Mutating a minibinder against riboflavin synthase

The target is riboflavin synthase from the Bacteroidota/Chlorobiota group.

Target sequence: MEAEVDSLSVLSPPNRLGRISLQPTDSNMFTGIIKALGTLEDIRESNGVTTFRIATDCAPDLEIDESIAVQGVCLTVVSHTDMAFDVNVVGETLSKTTLGEWKKGQKLNLERSLKLDQGLSGHFVQGHVDGVGTVSAIEIEQDNRHVWFEVSEEMADYVVPRGSITVDGVSLTLARVEGPRFMITIIPYTWDHTCFATLKEGDKVNIEFDIITKTVVHVQKRLP

Starting binder: DEDEEDEYYRRKLLRLIRFLKKRFKEEGDEEGERKLEEIERMVPEDLLEAVLQFVEVLEEYRKR

A model of the two together, with the target as the first chain:
Amino acid sequence: MEAEVDSLSVLSPPNRLGRISLQPTDSNMFTGIIKALGTLEDIRESNGVTTFRIATDCAPDLEIDESIAVQGVCLTVVSHTDMAFDVNVVGETLSKTTLGEWKKGQKLNLERSLKLDQGLSGHFVQGHVDGVGTVSAIEIEQDNRHVWFEVSEEMADYVVPRGSITVDGVSLTLARVEGPRFMITIIPYTWDHTCFATLKEGDKVNIEFDIITKTVVHVQKRLP
Amino acid sequence: DEDEEDEYYRRKLLRLIRFLKKRFKEEGDEEGERKLEEIERMVPEDLLEAVLQFVEVLEEYRKR
């Protein structure tokens, strides 16, 4: 069964010669700083696997088997051209994230995995979505956007004022918290350079809580 | 169950510790590497102390 993670599913196909993957250990990480955008170009389903084709200007720079966060979901590049790349998604990921509701034309935040020589802006982001939140209000103040999100009651313990959170792959600071509701102030740069520019009330977003926060909350709940 | 959650968080924290340890090694920061090795050994014994000490190391690293 461990052979199910066989090297063929992880490595580049032989005819691509992209096997040069110097797979740095298990340390694929992200920062939540979005440097590329994509557009969902095609959706195909075969044998229980959904394949997304994503058009993006960074496609020529990608490598087969590279980890890339798409709206905050860590996925593996299985093929690419000069204009687009493909990732495969299984049913659990589709059901736990917004990915199952995407349509052609969907705008997507993209982040390539963090390299050891890059700075640690943002926070540690693993690309493992904890759940889906909903935009409950957007308030415009000057050039800033104050966006309220709501998560389930089970997730409320992880919403800590002044903490870090990842929304659709974007690292943000929790400005105000009211139980399972929280507010983020999104500055113009972030609004204009991410998919937040198209965000509306009622929209669903992928939520990943800061793993450091989750760890502290977990341990505190186990103390006498 | 609670033992499964402990193991989940131990694995996640170890992953972060190992990532930062590799960066210290690449930068030649032997003291930082040794501190993270100590924290790494602490994870199975005392997860709370490990995460608190890791946060201190991480915050110092970000000031660079």

All structures here are computer models, and the effects on binding are predicted from them rather than measured.

The first mutant is Lys12Leu/Phe19Tyr/Leu20Tyr, in the binder's first helix. In the starting design, our baseline, Lys12 hydrogen-bonds to target Gln126 and His128, Phe19 sits among target Met29, Leu114, Leu116 and Phe124, and Leu20 grazes target Leu120. Predicted affinity is much lower. The binder shifts, with Tyr19 now bonding to the target backbone at Gln118 and Leu120. Leu12 keeps the lysine's packing but cannot make its hydrogen bonds. That loss may contribute, though any of the mutations could be responsible.

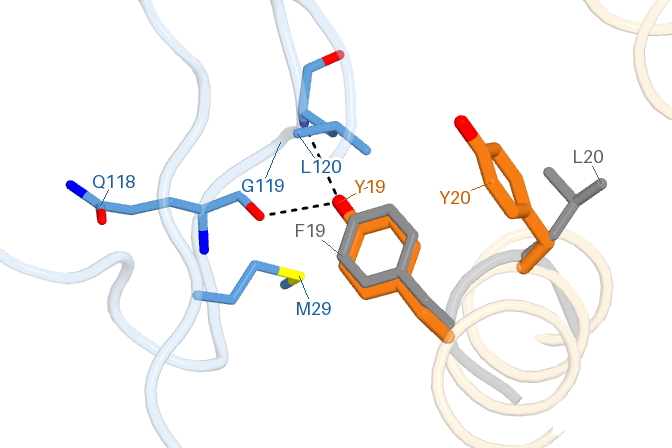
Phe19Tyr and Leu20Tyr, with the old binder overlaid on the new pose, old side chains in gray, new ones in orange, and target Met29, Gln118, Gly119 and Leu120 in blue. Throughout, dashed lines are the polar contacts of just the one model drawn; the discussion ignores those that don't recur across predictions.

Lys25Arg changes a first-helix residue that has no lasting contact with the target. Predicted affinity is about the same. Arginine finds no partner either, as might be expected when one positive side chain replaces another outside the interface.

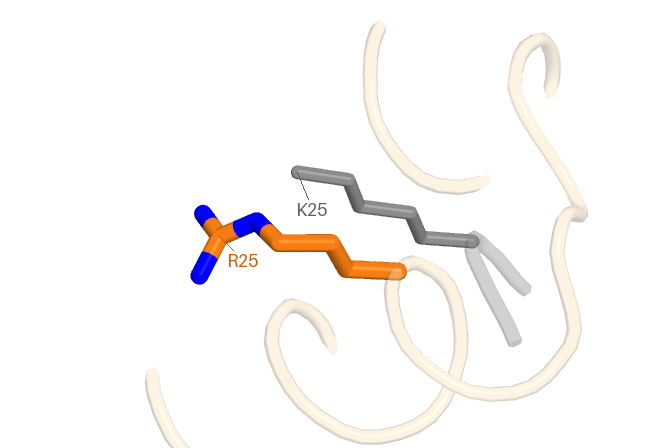
Lys25Arg, with no target residue near enough to draw.

Glu30Arg reverses a charge in the second helix, where the glutamate does not engage the target. The mutant roughly matches the baseline in predicted affinity. Arg30 also stays out of the interface, so the charge here seems to matter little.

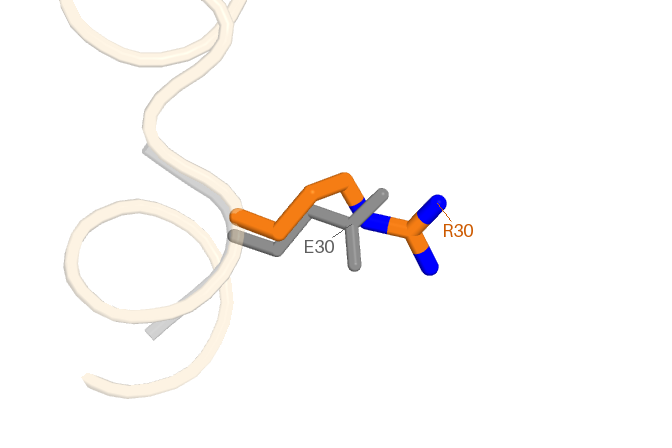
Glu30Arg, with no target residue within drawing range.

Leu20Trp enlarges the leucine that lightly brushes target Leu120. Predicted affinity comes out far lower, and the binder can no longer be placed reliably, so there are no new contacts to trust. Perhaps the bulky indole crowds the interface or the binder's own helices. A residue that makes little contact does not necessarily have room to grow.

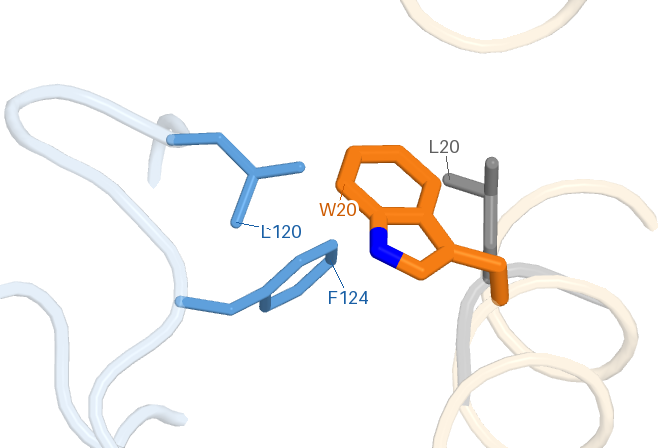
Leu20Trp overlaid on the baseline pose, beside target Leu120 and Phe124.

In the third helix, Tyr61Arg replaces a ring that rests against target Leu120. This gives a lower predicted affinity. Arg61 makes no persistent contact, and some interactions along the first helix rearrange. A flexible, charged side chain is probably a poorer cover for that leucine than an aromatic face.

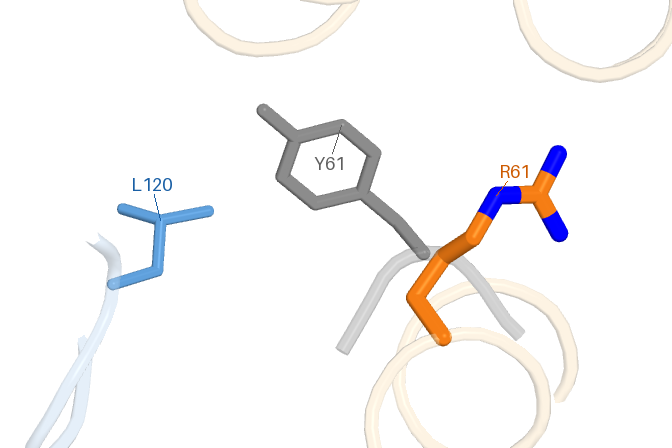
Tyr61Arg next to target Leu120.

Asp6Trp alters a first-helix aspartate that hydrogen-bonds to target His218 and forms a salt bridge with target Arg222. The predicted affinity is far below the baseline's, and the models give no dependable binding arrangement. Tryptophan has no negative charge to offer the arginine and takes up much more space, so both lost polar pairing and crowding are plausible causes.

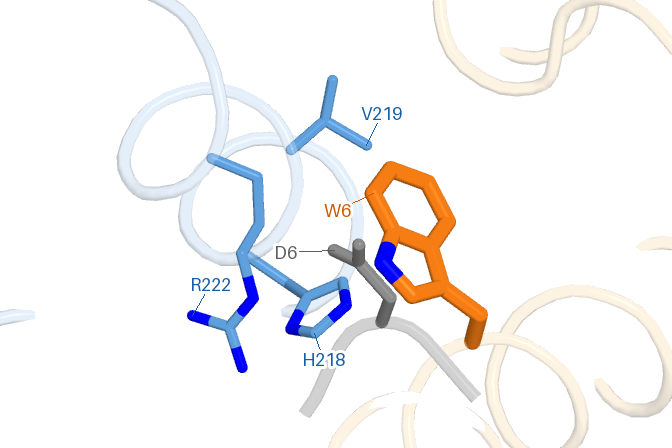
Asp6Trp with target His218, Val219 and Arg222.

Phe19Met puts a flexible chain in place of the ring nestled among target Met29, Leu114, Leu116 and Phe124. Predicted affinity is much lower, and where the binder sits becomes uncertain. Since methionine is also hydrophobic, the likely lesson is that this patch needs the breadth and rigidity of a ring as well as a greasy surface.

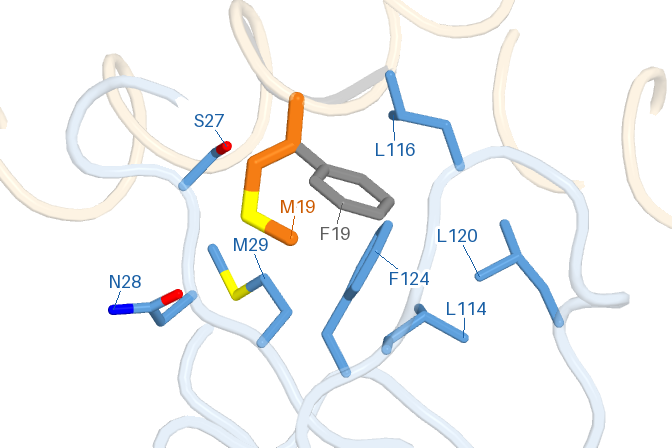
Phe19Met overlaid on the baseline pose, among target residues including Met29, Leu114, Leu116 and Phe124.

Lys22Arg swaps a first-helix lysine that leans on target Leu116. Predicted affinity is essentially unchanged. Arg22 trades that packing for a salt bridge to target Asp26, while binder Arg15 loses its hydrogen bond to target Gln126. The gain and losses may simply cancel, and the baseline stays as it is.

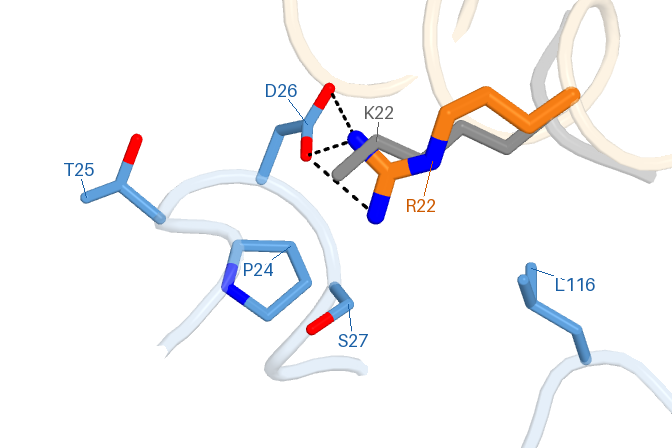
Lys22Arg with target Pro24 through Ser27 and Leu116.

Lys22Gly/Arg23Asn/Phe54Tyr spans the first and third helices. Lys22 and Arg23 both lie against target Leu116, Arg23 also bonds to the target backbone at Leu116 and Gln118, and Phe54 contacts target Phe124 and Ile212. Predicted affinity is lower for this combination. Gly22 and Asn23 hardly reach the target loop, and target Phe124 loses contact with both Tyr54 and binder Leu58. Shorter side chains and a hydroxyl in a nonpolar patch could each hurt, but their effects cannot be separated here.

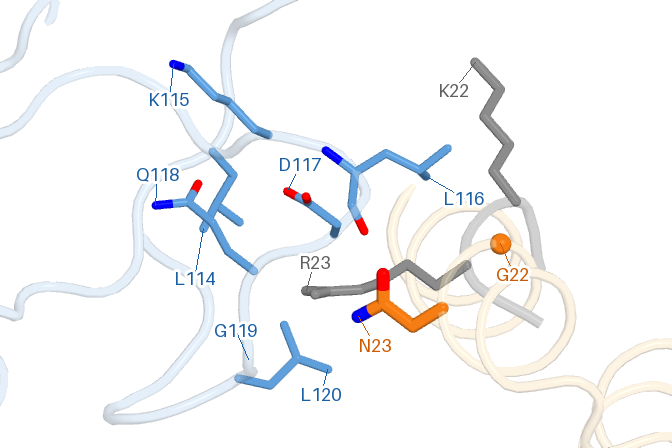
Arg23Asn and Lys22Gly beside the target stretch from Leu114 to Leu120.

Lys12Tyr/Arg23Gln/Leu48Phe changes the lysine bonded to target Gln126 and His128, the arginine that holds the target loop's backbone, and a third-helix leucine touching target Val219. The result is a lower predicted affinity. In a shifted pose, Tyr12 packs without the lysine's hydrogen bonds, Gln23 keeps only the backbone bond to target Leu116, and Phe48 still meets Val219. New polar contacts, from binder Asp3 to target Arg222 and binder Tyr8 to target Gln126, apparently do not compensate.

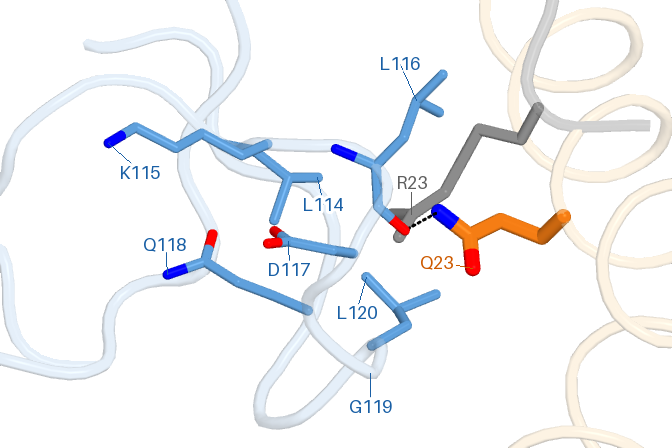
Arg23Gln alongside target Leu114 through Leu120.

Phe19Tyr, now alone, adds a hydroxyl to the ring lying against target Met29, Leu114, Leu116 and Phe124. Predicted affinity holds about level. Tyr19 keeps those contacts and adds target Leu120, although binder Lys12 loses its bond to target His128. Either ring seems acceptable, which suggests that the first mutant's large drop involves Lys12Leu or Leu20Tyr, alone or in combination with the rest.

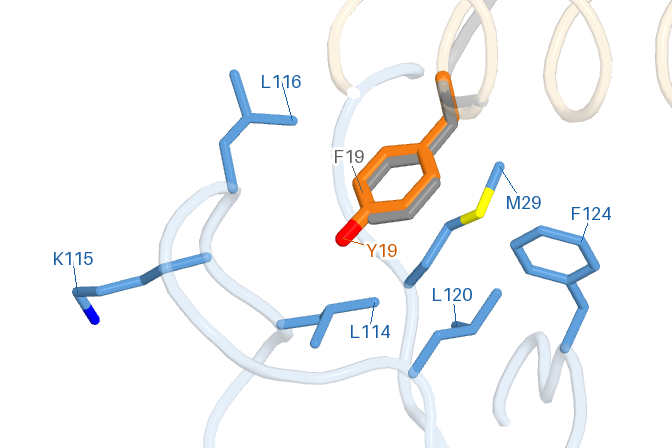
Phe19Tyr, with the old binder overlaid on the new pose, near target Met29, Leu114, Leu116, Leu120 and Phe124.

Leu16Pro/Lys22Arg/Lys25Arg combines the earlier lysine swaps with a mutation of the first-helix leucine that contacts target Met29, Phe124, Ile211 and Ile212. Predicted affinity is higher, and this mutant becomes the baseline. Pro16 retains only Met29 and Phe124, while Arg22 both pairs with target Asp26 and touches target Leu116. Elsewhere, binder Lys12 gains a backbone hydrogen bond with target Gln126, Phe19 reaches target Lys115, and binder Val51 meets target Ile212.

Proline is usually unwelcome in a helix because it lacks the amide hydrogen needed for helical bonding. Here its compact ring, or a local bend, might let neighbouring residues settle closer. Each arginine swap is neutral alone, which points toward Pro16, but the proline is never tested by itself and the gain belongs to the set.

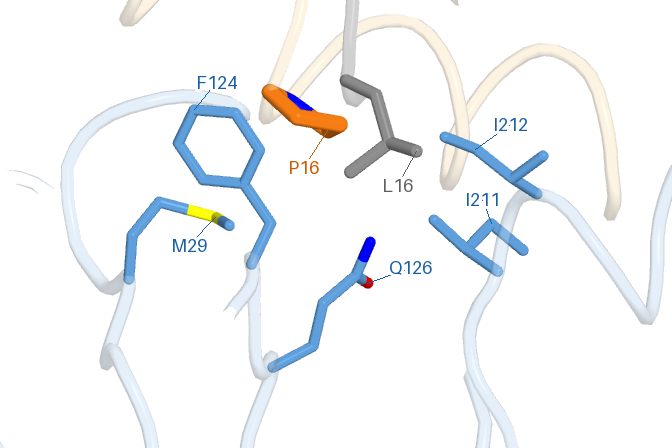
Leu16Pro with target Met29, Phe124, Gln126, Ile211 and Ile212.

On this new baseline, Glu2Gln removes the charge from a residue that makes a salt bridge and a backbone hydrogen bond with target Arg222. There is no real change in predicted affinity, and Glu2 stays. Gln2 gives up the salt bridge but still hydrogen-bonds to the arginine, which may be enough at the tip of the helix.

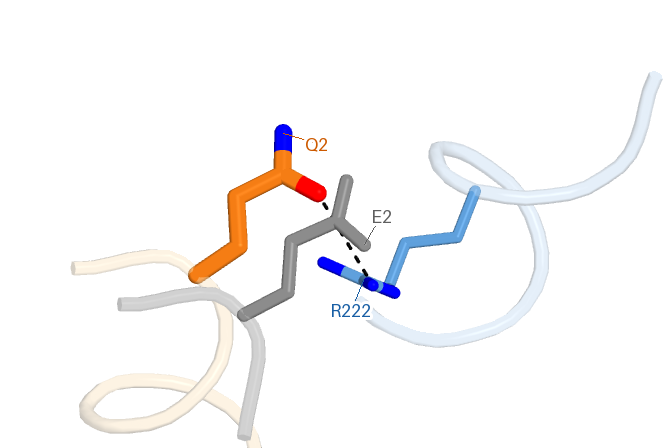
Glu2Gln beside target Arg222.

Glu26Tyr replaces a first-helix glutamate that, in the current baseline, lies against target Leu116. The mutant has higher predicted affinity and is carried forward as the baseline. Tyr26 keeps the Leu116 contact and extends to target Asp117. An aromatic ring probably covers the leucine better, and removing a negative charge near the aspartate may also help.

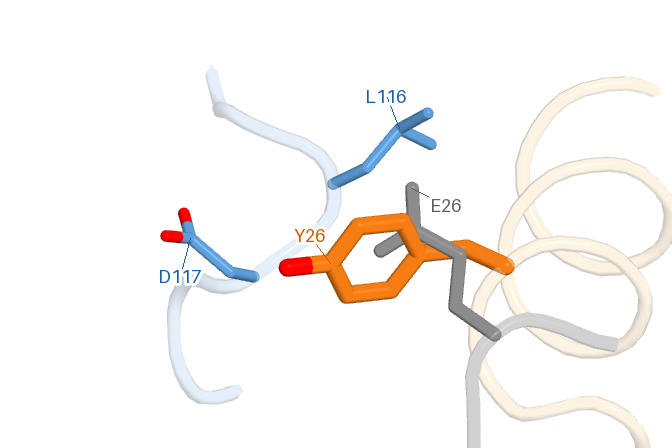
Glu26Tyr with target Leu116 and Asp117.

In Arg18Gly/Leu20Ala/Leu47Tyr, the original Arg18 has no stable target partner, Leu20 skims target Leu120, and Leu47 in the third helix rests on target Thr215 and Val219. Predicted affinity ends up much lower. Gly18 and Ala20 make little or no contact and Tyr47 keeps the same partners, so their own contacts do not explain the drop. Elsewhere some packing is gained, but binder Asp6 loses its bond to target His218, and binder Phe19 and Val51 lose target Phe124 and Thr215, respectively. Glycine could loosen the helix, alanine could leave a cavity, or tyrosine could nudge the interface apart.

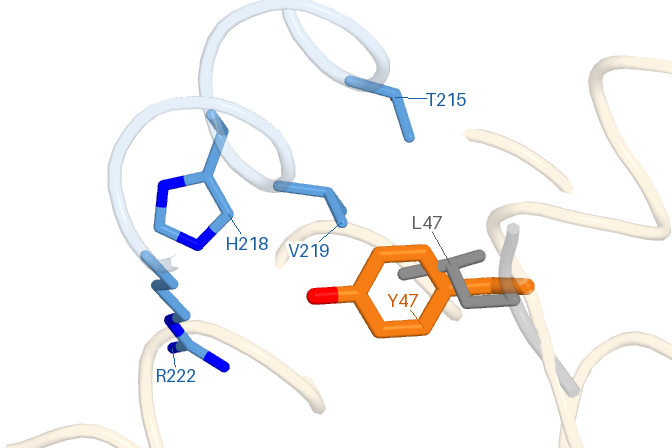
Leu47Tyr, with the old binder overlaid on the new pose, near target Thr215, His218, Val219 and Arg222.

Glu2Asp/Glu5Lys/Phe19Leu changes the glutamate paired with target Arg222, another that just reaches target His218, and the ring in the hydrophobic patch. Predicted affinity is lower than the baseline's. Asp2 loses the salt bridge, Lys5 settles against His218, and Leu19 lets go of target Lys115 and Leu116 while picking up target Asp26. Given that Glu2Gln is tolerated and Phe19Met is not, the missing ring is the likeliest cause, although it is not isolated here.

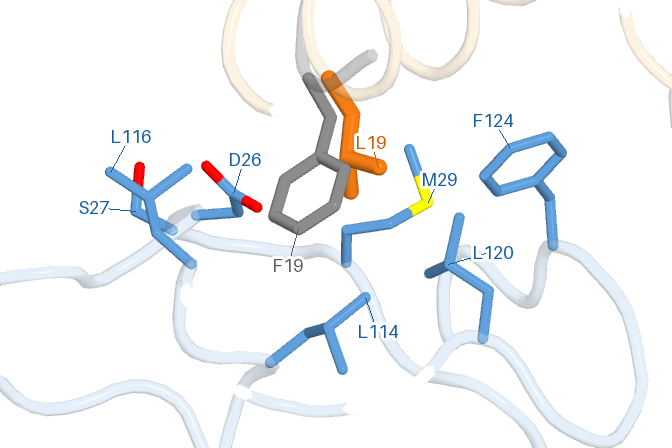
Phe19Leu among target residues including Asp26, Met29, Leu114, Leu116 and Phe124.

The best design overall is Leu16Pro/Lys22Arg/Lys25Arg/Glu26Tyr, with a confidently modelled interface and much higher predicted affinity than the starting binder.

Final sequence: DEDEEDEYYRRKLLRPIRFLKRRFRYEGDEEGERKLEEIERMVPEDLLEAVLQFVEVLEEYRKR

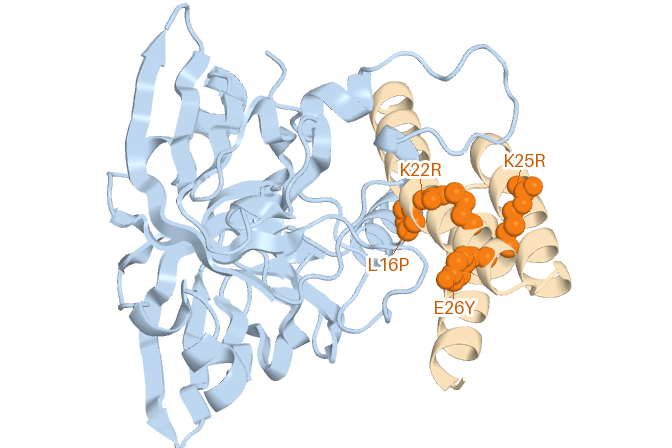
The final complex, with the target in pale blue, the binder in pale orange and the mutated side chains as orange spheres.

For this target, the predictions favor a hydrophobic centre with polar contacts around it. Binder position 19 wants an aromatic ring, Phe or Tyr, against target Met29, Leu114, Leu116 and Phe124. Tyr26 adds coverage of target Leu116 and Asp117, and Pro16 is favored in the company of Arg22 and Arg25. On the binder's third helix, Leu47, Leu48, Val51 and Val55 line the target helix from Ile212 to Val219, Phe54 and Leu58 cover target Phe124, and Tyr61 covers target Leu120. Of these third-helix residues, only Tyr61 is tested alone.

Among the polar contacts, the predictions favor keeping binder Asp6 opposite target His218 and Arg222. They also lean toward the long hydrogen-bond donors Lys12, facing target Gln126 and His128, and Arg23, facing the target backbone at Leu116 and Gln118, although that evidence comes from combined mutations. Charge seems less important at binder positions 2 and 30. The changes to avoid are losing the ring at 19, putting tryptophan at 6 or 20, and replacing Tyr61 with arginine. Every mutant that alters Leu20 has much lower predicted affinity, so that leucine is best kept despite its slight contact with the target.